Student: The target is streptomycin 3''-adenylyltransferase: MNQLRETVGWADRVLGGNLIGAYLHGSSVLGGLKPASDVDVLLVSRRSMDEQERRALLEGLLSISGSGDTARPVELTVVVQSEVRPWRYSPTCDFLYGEWLRADYEAGTVPRAEPMPDLALLISMTLTGDAPLTGPRPAQVLDPVPHADLVRASVAGIPELLDDLEGDTRNVLLTLARIWATLATGRIMPKDAAADWAVGQLPPEHRAVLEHARQLYLTCSYAEESWSEALGTRVRPHVDGVLAEIERLSSGAG

The starting nanobody, numbered sequentially along its chain, is: QVKLQESGGGLVQPGESLTLSCAVSVRLSSIYALGWYRQAPGKQREMVASITNAGSTKYLDSVKGRFTVSRDNTKNTVKLQMNSLKPEDTAIYYCNALQMFRYGGEDYWGQGTQVTVSS

In silico complex, binder last:
């Protein structure tokens, strides 16, 4: 709560009249919010931020994220309205703050405008959640994202996702399940719900790997993540099966 | 992927001090939050102290004023200074690291170190 007010308040002071609105997205609006979840905010601006605005926003977010009584990590994304209304693929992210990038910020990186296909998902979640922190309702300032572009965005992220398969197996499997569920159903589900849906779609020989990943996720177990040799050998065949389904849905949607 | 190794546990008398240390296998700049949890026999694991990469600290009420958590980014360690120890502080103490990724966070745990405060 205090972090949301601080985040929006700082954004308003930095952007001033450039700020059209601030909106919740992510876990807060998908219905799967956990007590330790990120604070996920989308800002819609009138124009691209200049260097001074970028440095000021970054400096404040470094101080706000992970601070205060709740100490939640902040994720903040800025889009310029004219870059996403009318909607077009691939939209430009004007500024991205996330705690996985803190080392880069501390080394001197200042977030810059760059293409970000994930905005298709962020904007869709923002519209569905309809949760303004300030400004007009999201539907008054953003356009809907066509299903075909949700498909393109989800598929575009798969190569980078797969780079983490050995180091972050649980999260990769769950994210693939969510991509598959999104393509198949048109809805963006919480990870546990998407995994449950995907298990129901899989042939029996491919279910165990995903069931294990889901169980690790749901128990919030902090024991060492462990993949038996038998399950470990099933990971790649499972991934290949899911990728084949994603490819089929991408081509068929065409 | 992130490995944590605790040290500094032991047997002490009431009122004495201990310093727990946790060596972290990656640069602390890649870790969002570091902390100490404890588990007494037959009880649930509980958070004792945590420190975020922004320096924000949080403490279990019963240890406030007695325990201090700190991180040393140069040595890749997190420490718990435990002063004025009481028998009820007896537990296995676990180091924890929370690493944030684009699509979620991942917790890592050490094997634990025993702290025993004689009654």
């Amino acid at each position: 709560m205090n972090q949301l007010r601080e985040t929006v308040g700082w954004a308003d002071r930095v952007l001033g009249g450039n700020l059209i609105g601030a909106y919740l997205h992510g876990s807060s609006v998908l219905g799967g919010l956990k007590p330790a979840s990120d604070v996920d905010v989308l800002l819609v601006s009138r124009r691209s931020m200049d260097e001074q605005e970028r440095r000021a926003l970054l400096e404040g977010l470094l101080s706000i994220s992970g601070s205060g009584d709740t100490a939640r990590p902040v994720e903040l994304t800025v889009v310029v309205q004219s870059e996403v209304r009318p909607w077009r693929y691939s939209p430009t992210c004007d500024f991205l703050y996330g705690e996985w990038l803190r080392a880069d910020y501390e080394a001197g990186t200042v977030p810059r405008a760059e293409p970000m296909p994930d905005l298709a998902l962020l904007i869709s979640m923002t519209l569905t959640g309809d949760a303004p922190l300030t400004g007009p309702r999201p539907a008054q300032v953003l356009d809907p994202v066509p299903h075909a572009d949700l498909v393109r965005a989800s598929v575009a992220g798969i190569p980078e996702l797969l780079d983490d398969l050995e180091g972050d197996t649980r999260n990769v499997l769950l994210t693939l399940a969510r991509i598959w569920a999104t393509l198949a159903t048109g809805r963006i589900m919480p990870k546990d719900a998407a995994a449950d849906w995907a298990v129901g779609q899989l042939p029996p020989e491919h279910r165990a790997v995903l069931e294990h990943a889901r169980q690790l996720y749901l128990t919030c177990s902090y024991a060492e993540e462990s993949w038996s040799e038998a399950l470990g050998t099933r990971v790649r065949p499972h991934v290949d099966g899911v990728l084949a389904e994603i490819e089929r849905l991408s081509s068929g949607a065409g | 992927q992130v490995k944590l190794q605790e040290s500094g546990g032991g047997l002490v008398q009431p009122g004495e001090s201990l310093t727990l240390s946790c060596a972290v296998s990656v640069r602390l700049s890649s870790i969002y939050a570091l902390g100490w949890y404890r588990q007494a026999p037959g009880k649930q694991r509980e958070m004792v102290a945590s420190i975020t990469n922004a320096g924000s600290t949080k403490y279990l009420d019963s240890v406030k004023g007695r325990f201090t958590v700190s991180r040393d980014n140069t040595k890749n360690t997190v420490k718990l200074q435990m002063n004025s120890l009481k028998p009820e502080d007896t537990a296995i103490y676990y180091c924890n690291a929370l690493q944030m990724f684009r699509y979620g966070g991942e917790d890592y745990w050490g094997q634990g170190t025993q702290v025993t405060v004689s009654s």

Where do they meet?

Tutor: All structures and binding effects here are computed, not measured. The binder's CDR1 and CDR2 meet the target's loop from Gly66 to Pro73 and a helix carrying Glu99. CDR3 reaches toward a charged patch that includes the target's Asp118, Asp168, Arg170 and Lys191.

Student: How would the binder swap Asn53Tyr change engagement?

Tutor: It greatly weakens predicted engagement. Asn53, in CDR2, hydrogen-bonds to the target's Glu99 and rests against its Arg102. With tyrosine, no reliable pose emerges, perhaps because the ring is too bulky here.

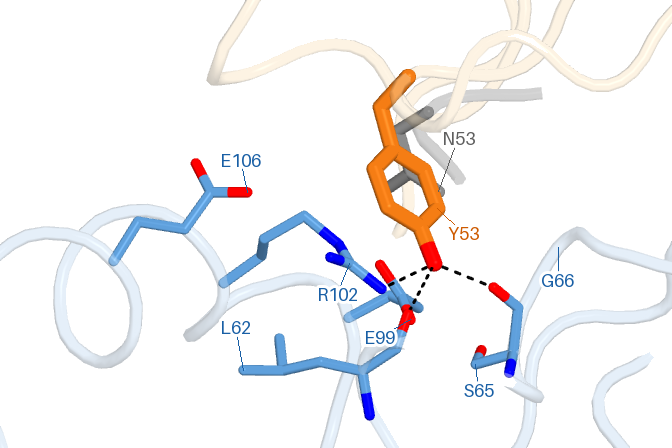
Asn53Tyr near the target's Glu99 and Arg102, with the old side chain gray, the new one orange and target residues blue. The close-ups each come from a single predicted structure, whose polar contacts are dashed; the discussion ignores those that don't recur across predictions.

Student: Is binding better after Ser56Pro, or not?

Tutor: Not. It's predicted to be worse. Ser56 in CDR2 lies against the target's Ser67, and the variant's placement is uncertain. Proline removes a hydroxyl and restricts the backbone, either of which might matter.

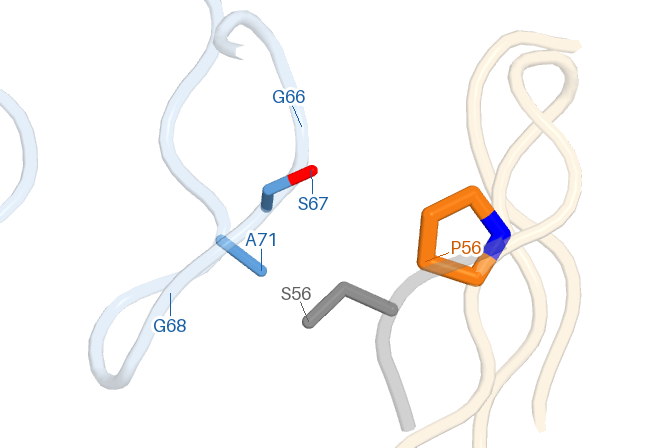
Ser56Pro near the target's Ser67 and Gly68.

Student: Which direction does binding move with Ser29Lys+Tyr32Lys?

Tutor: Sharply downward in the prediction, with no settled pose. In CDR1, Ser29 only grazes the target's Ala103, but Tyr32 lies against Gly66, Pro73 and Glu99 and hydrogen-bonds to the backbone of Gly66 and Ala71. Losing that ring is the likelier cause, though the swaps come together.

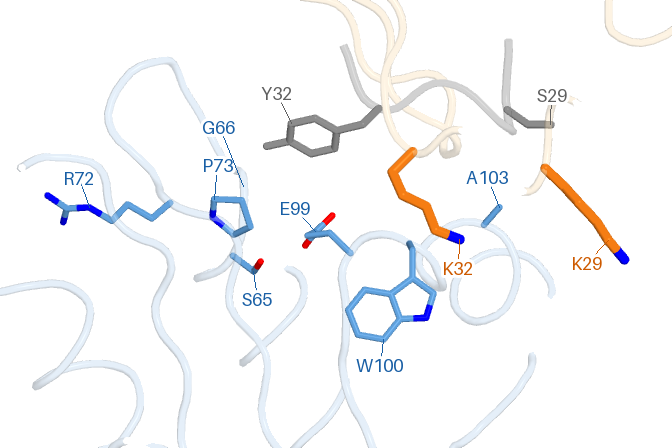
Tyr32Lys and Ser29Lys near the target's Gly66, Pro73, Glu99 and Ala103.

Student: Predict the consequence of Tyr32Asn+Glu106Gln+Asp107Tyr.

Tutor: Probably much weaker engagement, without a dependable pose. The ring at 32 goes again. In CDR3, glutamine gives up Glu106's salt bridge to the target's Arg170, along with its like-charge encounter with Asp168. The binder's Asp107 has no steady contact to lose. No single swap can be blamed.

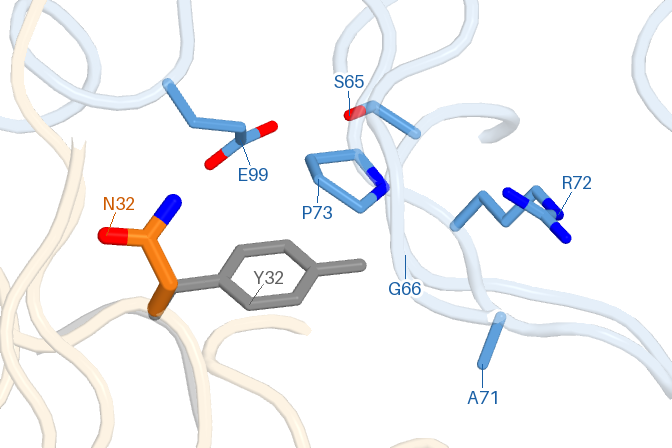
Tyr32Asn, laid onto the earlier design's pose, near the target's Gly66, Ala71 and Pro73.

Student: Is Arg102Tyr enhancing, neutral or detrimental for affinity?

Tutor: Strongly detrimental, as modelled. The binder's Arg102, in CDR3, leans on the target's Trp100 and forms a salt bridge with Asp118. Tyrosine cannot supply that charge, which may explain why no convincing complex appears. The starting sequence remains the working design.

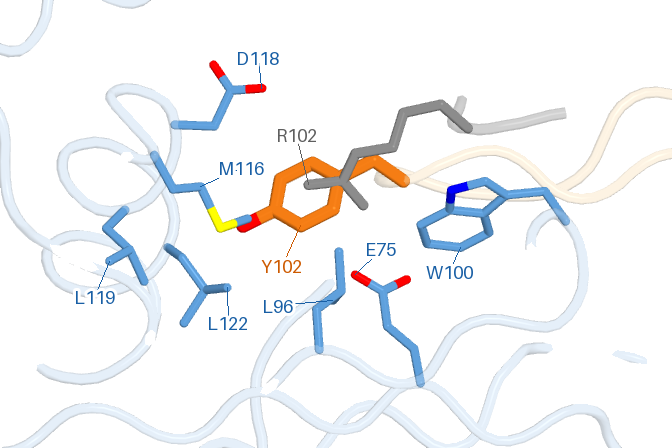
Arg102Tyr near the target's Trp100 and Asp118.

Student: How would Ser29Tyr+Tyr32Phe+Ala54Pro change engagement?

Tutor: It strengthens predicted engagement, and all three swaps enter the working design. Phe32 loses tyrosine's hydrogen bonds but keeps a ring against the target's Gly66, Pro73 and Glu99, and adds Arg72. In CDR2, Pro54 sits against Gly66, which alanine only brushes. Tyr29, like serine, just grazes Ala103.

Elsewhere, the binder's Arg102 gains contact with the target's Met116, while Asn53 loses its hydrogen bond to Glu99. Closer nonpolar contact may outweigh the lost bonds, but the credit belongs to the set.

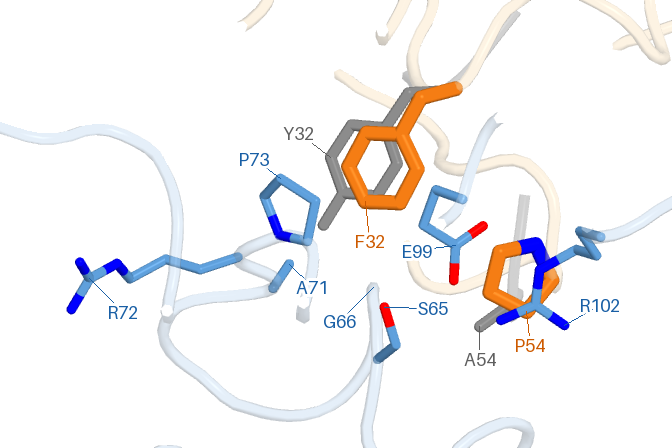
Tyr32Phe and Ala54Pro near the target's Gly66, Arg72, Pro73 and Glu99.

Student: Is binding better after Phe32Tyr, or not?

Tutor: Not. It's predicted to be far worse. Restoring only the hydroxyl, where Phe32 meets the target's Gly66 and Pro73, leaves no trustworthy pose. Since tyrosine does fit in the starting design, the preference seems to depend on context. Perhaps the hydroxyl is harder to accommodate with Tyr29 and Pro54 present.

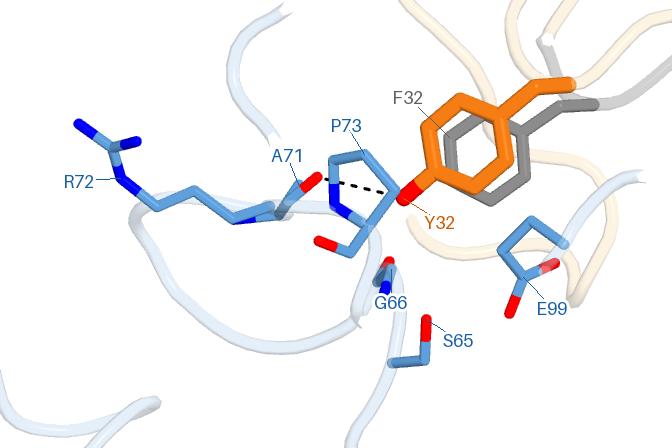
Phe32Tyr near the target's Gly66, Ala71 and Pro73.

Student: Which direction does binding move with Phe32Trp+Gly104Leu+Glu106Asp?

Tutor: Steeply downward in the prediction, and the placement becomes unclear. Tryptophan may crowd the target's loop. The binder's Gly104 has no steady contact, but leucine could restrict CDR3. Aspartate keeps the charge at 106 with less reach, where glutamate now pairs with the target's Arg170 and Lys191. Any of these could contribute.

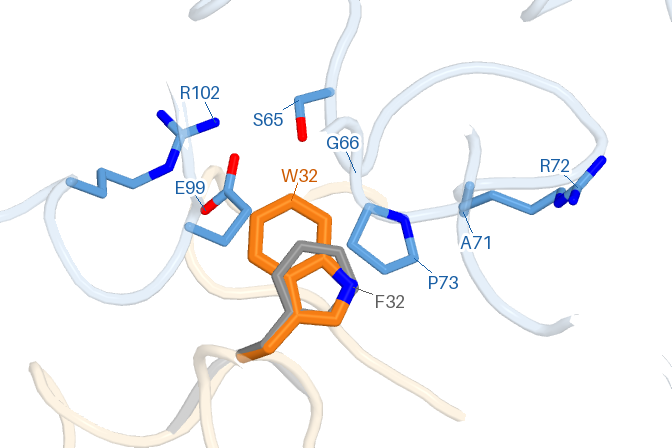
Phe32Trp, laid onto the earlier design's pose, near the target's Gly66, Arg72 and Pro73.

Student: Predict the consequence of Phe32Tyr+Tyr103Val.

Tutor: Probably much weaker engagement, with no reliable pose. Valine cannot make the hydrogen bond from Tyr103, in CDR3, to the target's Asp118. However, Phe32Tyr is already very costly alone, so valine's own effect is hidden.

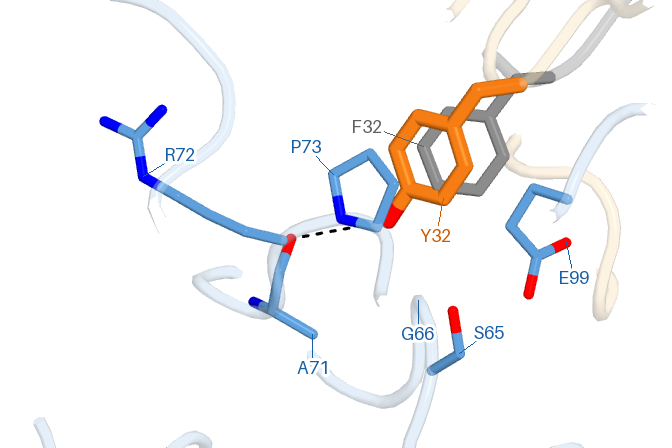
Phe32Tyr near the target's Gly66, Pro73 and Glu99.

Student: How would you classify the effect of Phe32Leu+Phe101Tyr on affinity?

Tutor: Strongly detrimental by prediction, leaving the pose unresolved. Leucine is nonpolar but lacks the flat face that Phe32 offers the target's Gly66 and Pro73. Phe101, in CDR3, only skims the target's Trp100, so I suspect position 32, although the added hydroxyl could also matter.

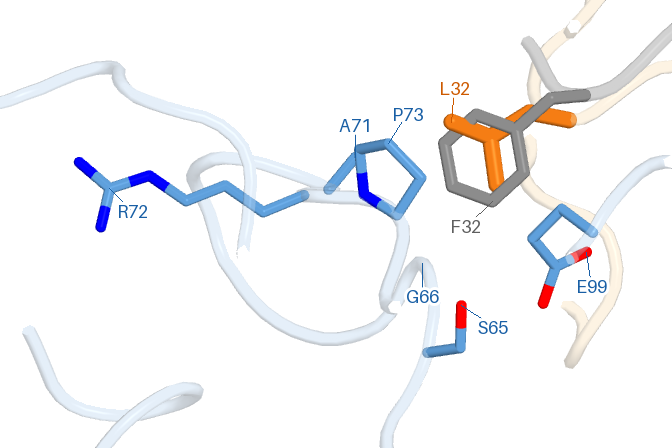
Phe32Leu near the target's Gly66, Arg72 and Pro73.

Student: How would Phe32Trp+Tyr103Arg change engagement?

Tutor: It greatly weakens computed engagement. Arginine could in principle replace Tyr103's hydrogen bond to the target's Asp118 with a salt bridge, but no credible pose shows one. Both variants with Trp32 fare badly, which hints at excess bulk without isolating it.

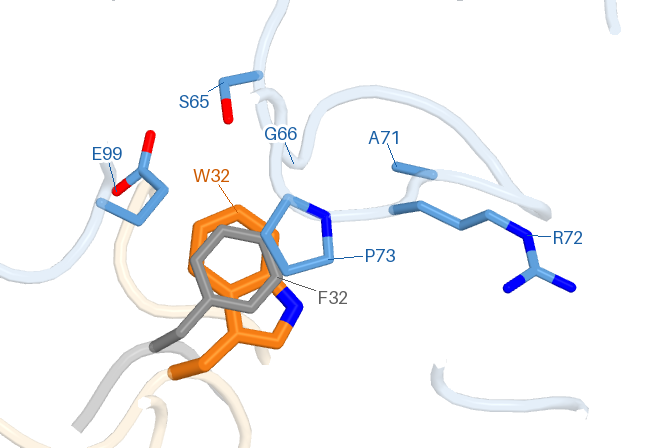
Phe32Trp near the target's Gly66, Pro73 and Glu99.

Student: Is binding better after Ala33Glu+Glu106Ser, or not?

Tutor: Better, yes, as predicted, and both swaps join the working design. Position 33 in CDR1 makes no steady target contact before or after. The binder's Glu106 pairs with the target's Arg170 and Lys191 and touches Asn171, but also sits near the negative Asp168. Serine gives up the salt bridges and hydrogen-bonds to Asp168 instead.

The pose shifts, with the binder's Ser56 regaining contact with Ser67, and Tyr103 its backbone hydrogen bond to Lys191. Relief of repulsion is a plausible reason for the gain, though Glu33 may contribute indirectly.

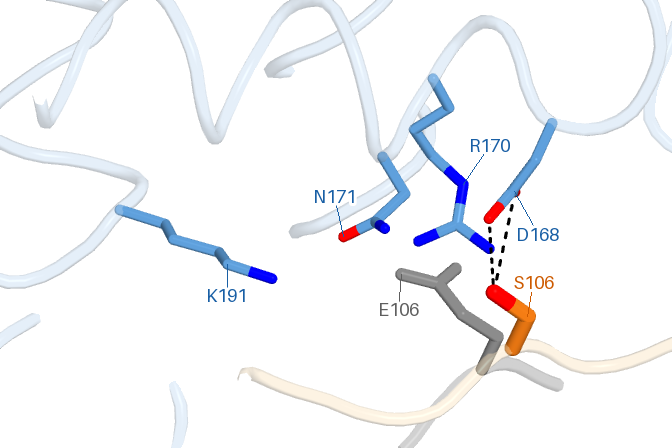
Glu106Ser near the target's Asp168, Arg170, Asn171 and Lys191.

Student: Which direction does binding move with Tyr29Phe+Asp107Leu?

Tutor: Far downward in the prediction, with no dependable pose. Tyr29 now rests against the target's Ala103 and Glu106, while the binder's Asp107 brushes Arg170. Both swaps remove a polar group near a charged target residue, which might be the cost, but such modest contacts don't explain its size.

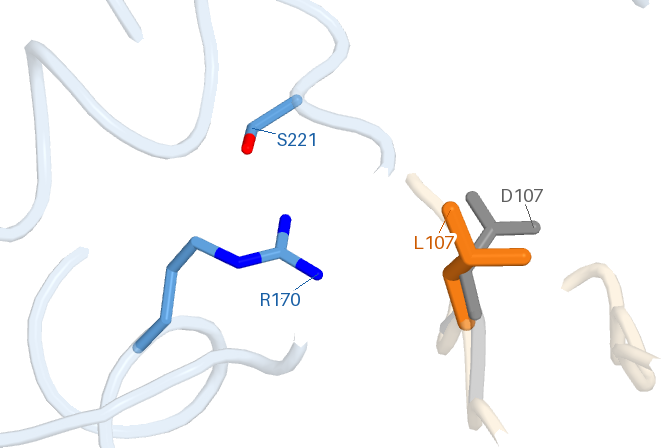
Asp107Leu, laid onto the earlier design's pose, near the target's Arg170 and Ser221.

Student: Predict the consequence of Tyr29Asn.

Tutor: Probably stronger engagement, so Asn29 enters the working design. It keeps the contact with the target's Ala103 and hydrogen-bonds to the target's Glu106, which tyrosine merely lies against. A compact amide seems to suit that carboxylate better.

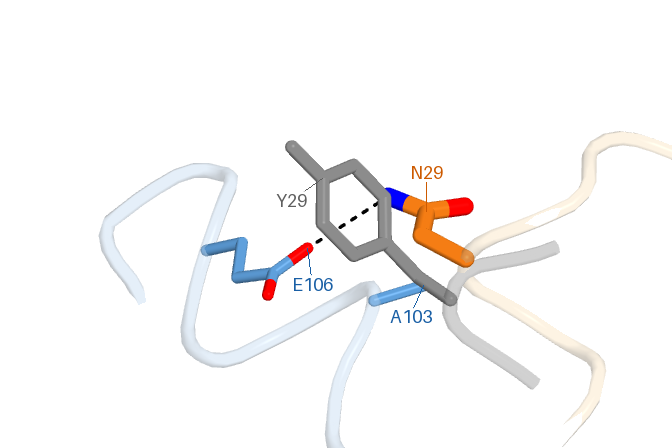
Tyr29Asn near the target's Ala103 and Glu106.

Student: Which design comes out best overall?

Tutor: The one from that step, carrying Ser29Asn+Tyr32Phe+Ala33Glu+Ala54Pro+Glu106Ser. Its predicted binding is far better than the start's, and its modelled interface is confident.

Its sequence is: QVKLQESGGGLVQPGESLTLSCAVSVRLNSIFELGWYRQAPGKQREMVASITNPGSTKYLDSVKGRFTVSRDNTKNTVKLQMNSLKPEDTAIYYCNALQMFRYGGSDYWGQGTQVTVSS

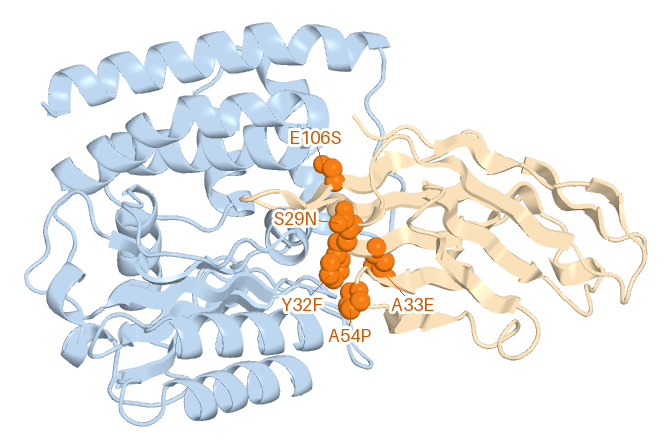
The final complex, with the target pale blue, the binder pale orange and side chains that differ from the start as orange spheres.

Student: So what does this target want from a binder?

Tutor: The predictions favor phenylalanine at binder position 32, against the target's Gly66, Pro73 and Glu99, with Met100 sharing that surface. They favor a small hydrogen-bond donor at 29, facing the target's Glu106. In CDR2, Thr52, Ser56 and Lys58 hydrogen-bond to the backbone of the target's loop, while Pro54 rests on Gly66.

In CDR3, they favor a positive Arg102 for the target's Trp100 and Asp118. Tyr103 also bonds to Asp118, though it is never changed alone. Phe101 and a small, neutral Ser106 meet the stretch around Asp168, with serine's benefit seen only alongside Glu33.

They argue against tyrosine at 53 or 102, proline at 56, and restoring tyrosine at 32 once Tyr29 and Pro54 are in place. More tentatively, they disfavor larger or nonaromatic residues at 32 and a negative charge beside the target's Asp168.